Q: The target is a putative bacterial pre-16S rRNA nuclease: MSKLLGIDYGQAKCGLALADSDVKTAVPLDVVSLNDLGFQPKADQPLAGRIKDLIESEEIEKIVVGLPLGLDGRETAQTKEVREFIKNLKLKTDIEIVAEDERLTTAQAKRSGHDDAVAAMYILQSYLDKLNKKHKDNQ

The starting nanobody, numbered sequentially like the target, is: QVQLQESGGGLVQAGGSLRLSCKASGITLGGFSTTWYRQAPGKERELVALIMSSRSTYTVDSVKGRFTISRDNVQNTVYLEMNNLKPEDTAVYYCNAVDYRTFRMYWGQGTQVTVSS

A: Every structure and effect on binding here is a computational prediction, not a measurement.

Q: What does Leu50Ile/Met52Lys in the nanobody's CDR2 do?

A: It is predicted to impair binding. Ile50 still meets target Pro28, and Lys52 trades methionine's glancing contacts for a salt bridge to target Asp115. However, binder Ser33 loses its hydrogen bond to the target's Leu29 backbone, which may outweigh that gain.

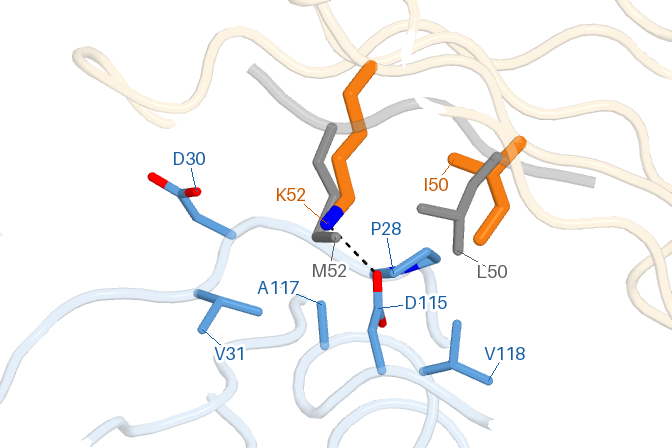
Leu50Ile/Met52Lys near target Pro28 and Asp115, with old side chains gray, new ones orange and target residues blue. Throughout, dashed lines are the polar contacts of just the one model drawn; the text counts only contacts that most of the models share.

Q: And Phe32Trp in CDR1?

A: This variant ranks better and becomes the parent for further mutations. Neither ring contacts the target steadily, so the effect may be indirect: binder Tyr100 gains contacts with target Asp30, Val32 and Ile51.

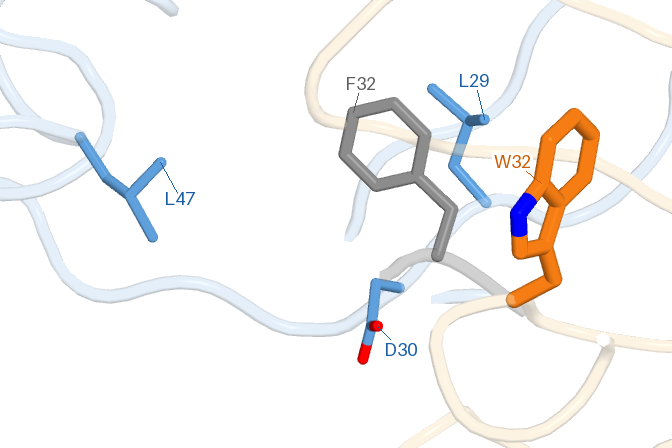
Phe32Trp with target Leu29 and Asp30.

Q: What about Ser33Arg/Arg101Asp, in CDR1 and CDR3?

A: The pair is predicted to be strongly deleterious, and the complex cannot be modelled reliably. In the parent, Ser33 hydrogen-bonds to the target's Leu29 backbone, and Arg101's backbone to target Arg50. Arginine may be too bulky at 33, but either mutation could be responsible.

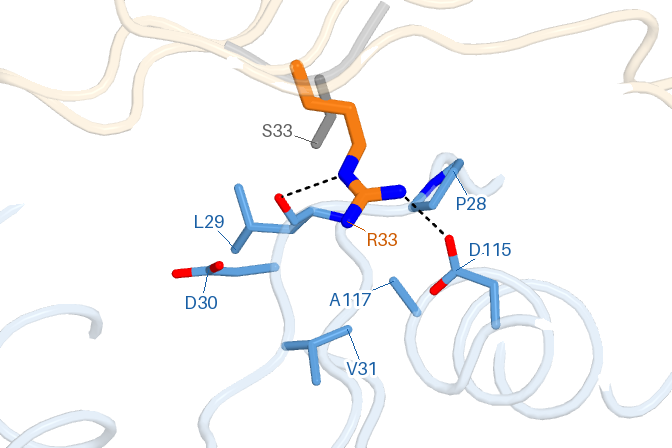
Ser33Arg with target Pro28, Leu29 and Asp30.

Q: How does Arg101Lys fare alone?

A: It is predicted to be neutral, so the parent stays. The backbone hydrogen bond to target Arg50 disappears and lysine only grazes target Leu54, suggesting that this bond is dispensable.

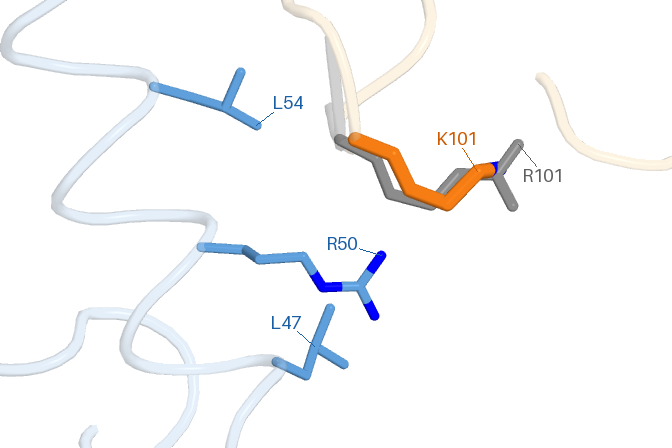
Arg101Lys beside target Arg50 and Leu54.

Q: And Ser56His in CDR2?

A: It ranks about the same and is not kept. Serine brushes target His114, whereas histidine hydrogen-bonds to Asp115 in the same loop, with no evident benefit.

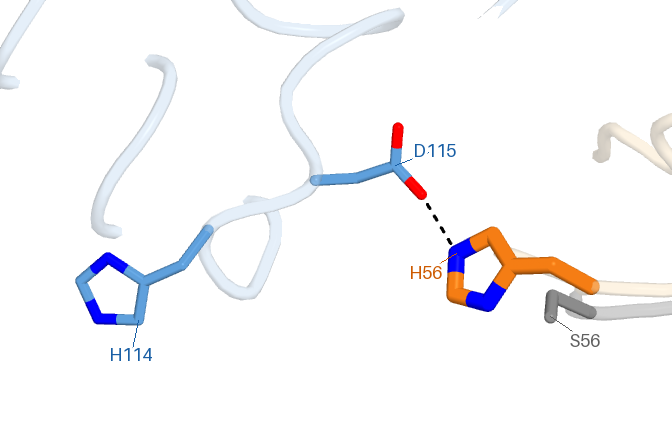
Ser56His beside target His114 and Asp115.

Q: What happens with Tyr58Asp/Val98Leu, in CDR2 and CDR3?

A: Together they are predicted to diminish binding. Asp58 keeps tyrosine's contacts with target Asp115 and Val118 and adds hydrogen bonds, while Leu98 reaches beyond target Leu29 to Leu18 and Val27. Losses elsewhere may offset this: binder Tyr100 leaves target Val32 and Ile51, and binder Phe103 leaves target Ile60.

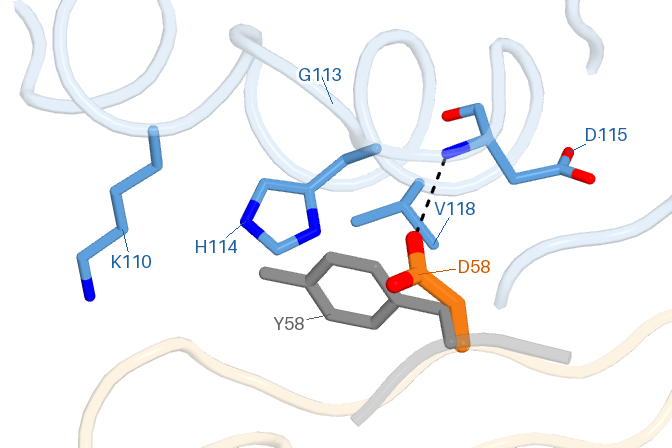
Tyr58Asp with target His114, Asp115 and Val118.

Q: How about Asp99Ser/Phe103Leu in CDR3?

A: This pair is predicted to improve binding and is carried forward. Residue 99 only skims target Leu29 either way. Leu103 retains phenylalanine's hydrophobic contacts with target Leu18, Leu54 and Ile60, but not Leu29. A smaller side chain may fit this patch better, or removing the charge at 99 may help.

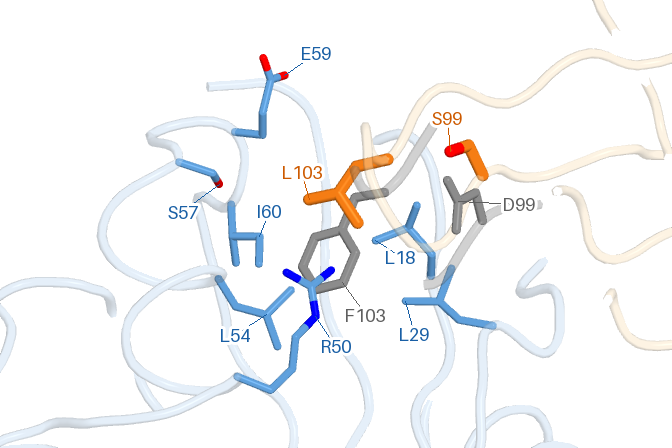
Asp99Ser/Phe103Leu with target Leu18, Leu29, Leu54 and Ile60.

Q: And Val98Trp/Leu103Phe in that loop?

A: It ranks far worse, with no dependable binding pose. The parent's Val98 lies against Val27 and Leu29 on a target strand, where tryptophan may not fit. Earlier parents accommodate Phe103, so suspicion falls mainly on Trp98.

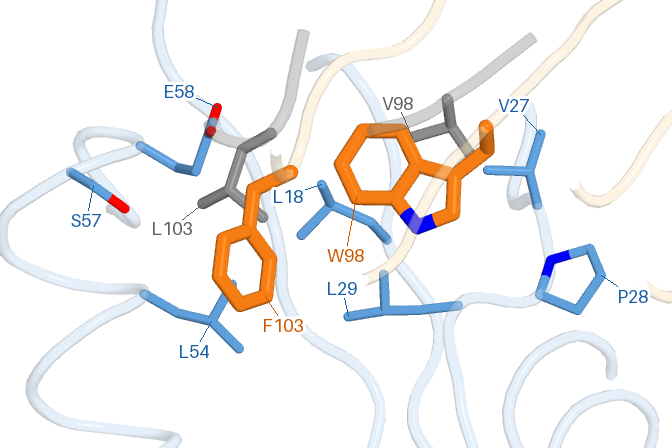
Val98Trp/Leu103Phe with target Val27, Leu29 and Leu54.

Q: What does Tyr58Asn/Leu103Asp do?

A: It is predicted to be very harmful, leaving the nanobody's placement uncertain. In the parent, Tyr58 touches target Val118, and Leu103 touches target Leu18, Leu54 and Ile60. Polar replacements plausibly suit these hydrophobic partners poorly.

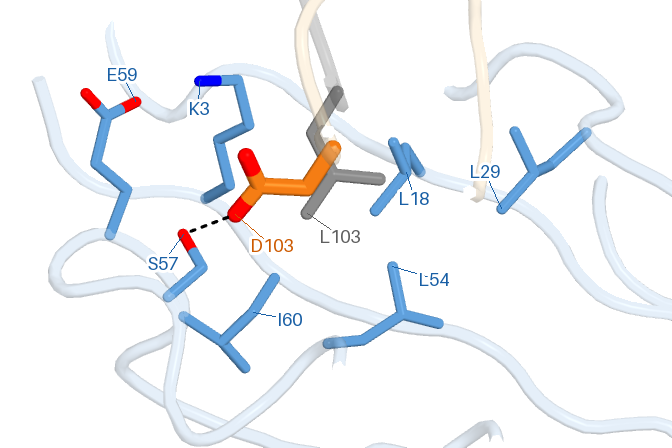
Leu103Asp with target Leu18, Leu54 and Ile60.

Q: And Met52His/Tyr100Ile, in CDR2 and CDR3?

A: These mutations are predicted to boost binding, and both join the parent. Met52's contact with target Asp30 gives way to a hydrogen bond from His52 to target Asp115. Ile100 loses tyrosine's hydrogen bonds to target Arg50, but keeps target Leu29 and Asp30 and adds Leu54. Either the new bond or the aliphatic packing could explain the gain.

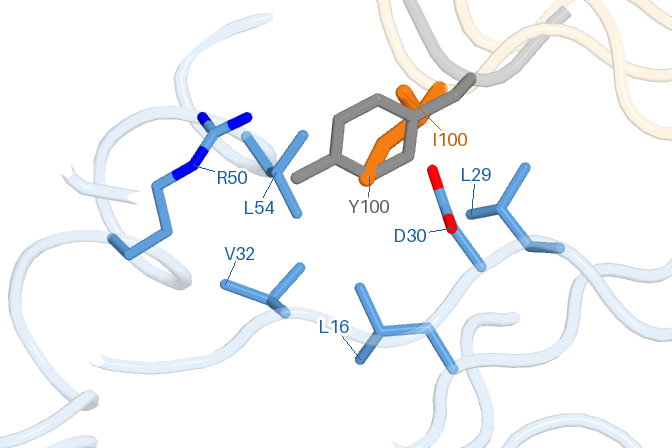
Tyr100Ile among target Leu29, Asp30, Arg50 and Leu54.

Q: How does Tyr58Gln/Leu103Val compare?

A: It ranks worse. Gln58 hydrogen-bonds to the target's Asp115 backbone but loses Val118, and residue 103 shifts from target Ile60 to Leu18 and Glu59. Poorer hydrophobic contact is a possible cause.

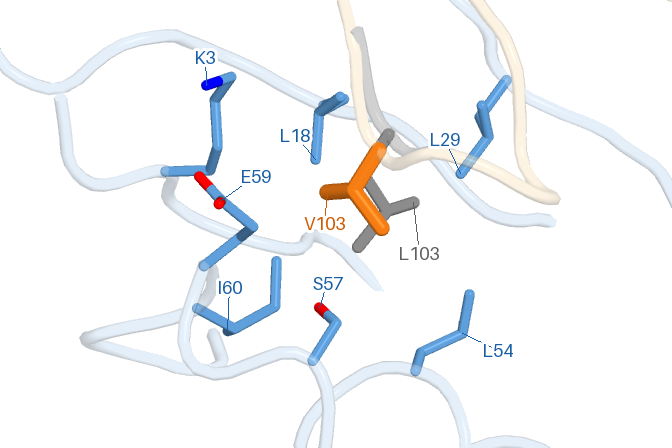
Leu103Val near target Leu18, Glu59 and Ile60.

Q: What about Ser99Pro/Leu103Phe?

A: It is predicted to impair binding severely. Pro99 loses serine's faint touch on target Leu29, and Phe103 meets target Leu29, Leu54 and Glu58 instead of Ile60. Binder Ile100 lets go of target Leu29 and Asp30, so proline may be distorting CDR3.

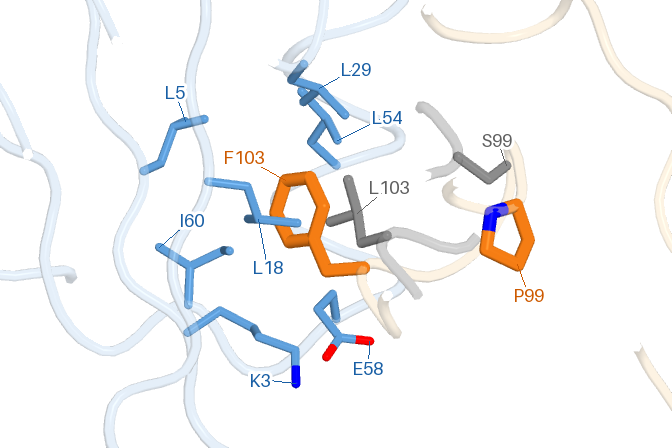
Ser99Pro/Leu103Phe near target Leu29, Leu54 and Glu58.

Q: And Thr35Met/Leu103Gly, in CDR1 and CDR3?

A: The combination is predicted to be harmless, but is not adopted. Met35 adds target Val27 to threonine's contact with Pro28, while Gly103 gives up target Ile60. Either the leucine matters little or methionine compensates.

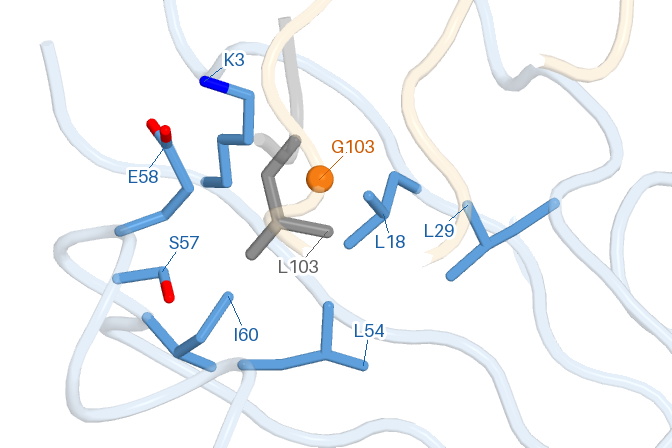
Leu103Gly with target Leu18, Leu54 and Ile60.

Q: What comes of His52Tyr/Val98Tyr?

A: This variant ranks much worse. Tyr52 preserves the hydrogen bond to target Asp115, and Tyr98 adds one to the target's Pro28 backbone. Yet binder Ser33 loses its bond to target Leu29, suggesting that the added bulk disturbs the fit along this strand.

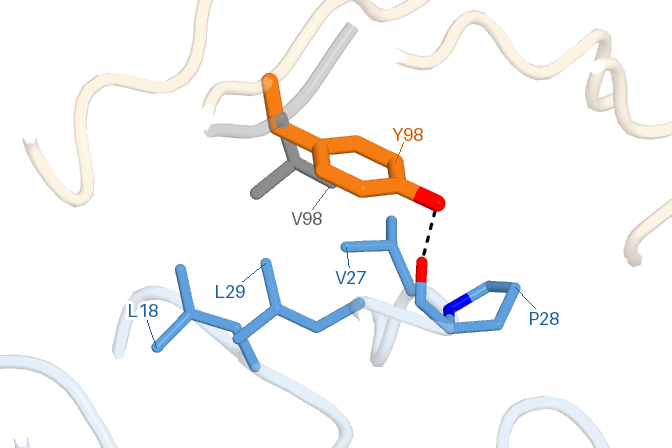
Val98Tyr beside target Val27, Pro28 and Leu29.

Q: And Asn96Ile/Leu103Asp in CDR3?

A: It is predicted to be deleterious. Ile96 touches target Val27 just as asparagine does. Asp103 loses target Ile60 and sits near target Glu58, where the negative charges probably repel.

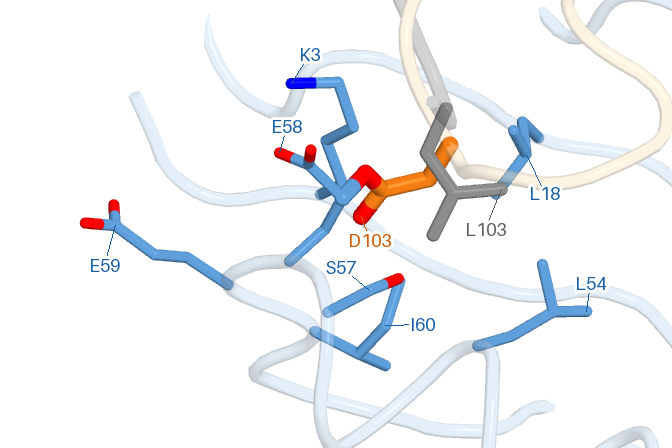
Leu103Asp near target Leu18, Glu58 and Ile60.

Q: How about Ser53Lys/Ile100Leu, in CDR2 and CDR3?

A: The predicted effect is neutral, and the parent stands. Lys53 forms a salt bridge with target Asp30, which serine hardly reaches, and Leu100 adds target Leu16 to isoleucine's contacts. The contacts do not explain the lack of gain.

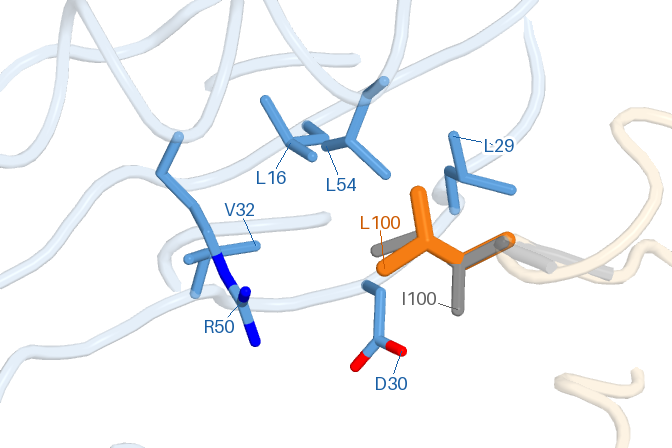
Ile100Leu among target Leu16, Leu29, Asp30 and Leu54.

Q: What does His52Lys/Ile100Phe do?

A: It is predicted to diminish binding. Lys52 replaces the hydrogen bond to target Asp115 with a salt bridge, while Phe100 loses target Leu54 and bonds through its backbone to target Arg50. Both variants carrying Lys52 rank worse, hinting that lysine fits poorly, though it never appears alone.

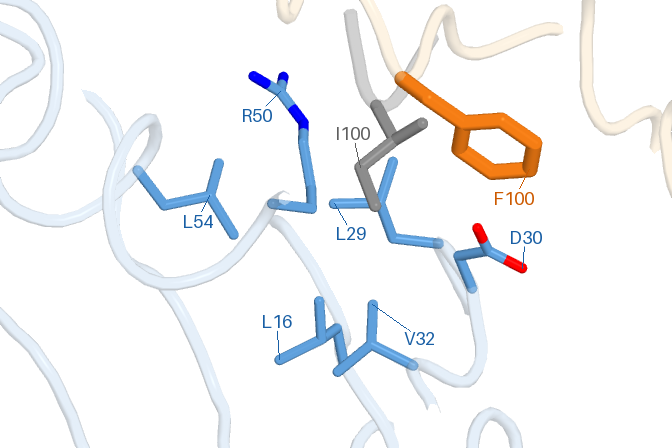
Ile100Phe among target Leu29, Arg50 and Leu54.

Q: Which design ranks best overall?

A: The one carrying Phe32Trp/Met52His/Asp99Ser/Tyr100Ile/Phe103Leu, which ranks far better than the start and has a confidently predicted interface: QVQLQESGGGLVQAGGSLRLSCKASGITLGGWSTTWYRQAPGKERELVALIHSSRSTYTVDSVKGRFTISRDNVQNTVYLEMNNLKPEDTAVYYCNAVSIRTLRMYWGQGTQVTVSS

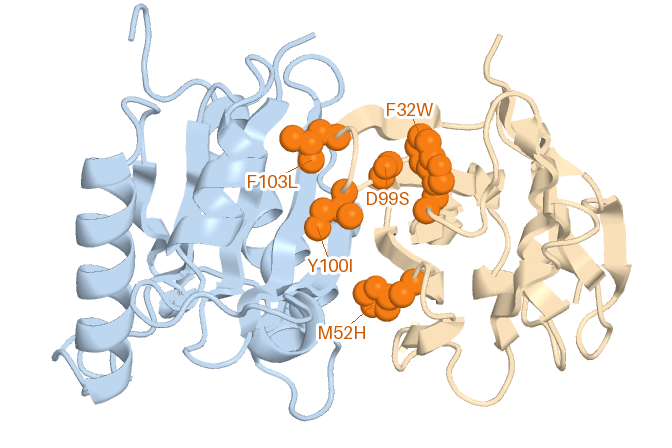
The final complex, with the target pale blue, the binder pale orange and the mutated side chains as orange spheres.

Q: What does this target want from a binder?

A: The predictions favor a close fit along target Thr25 to Asp30. Binder Ser33 and framework Tyr37 hydrogen-bond to that backbone, while binder Thr35, Leu50, Asn96, Val98, Met105 and Trp107 cover the segment's nonpolar side chains. Nearby, they favor aliphatic residues in CDR3: isoleucine or leucine at 100 against target Leu29 and Leu54 and, less strictly, leucine at 103.

Around target Asp115 and Val118, they favor binder His52 for hydrogen bonding, with Tyr58 and framework Leu47 supplying hydrophobic contact. Binder Trp32, the only gain isolated in a single mutation, appears to act indirectly.

The predictions disfavor variants with larger residues at binder position 98, arginine at 33, proline at 99, aspartate at 103, lysine at 52 or smaller polar residues at 58, although all that evidence comes from paired mutations. An extra salt bridge or hydrogen bond does not reliably improve predicted binding, especially when existing contacts are lost with it.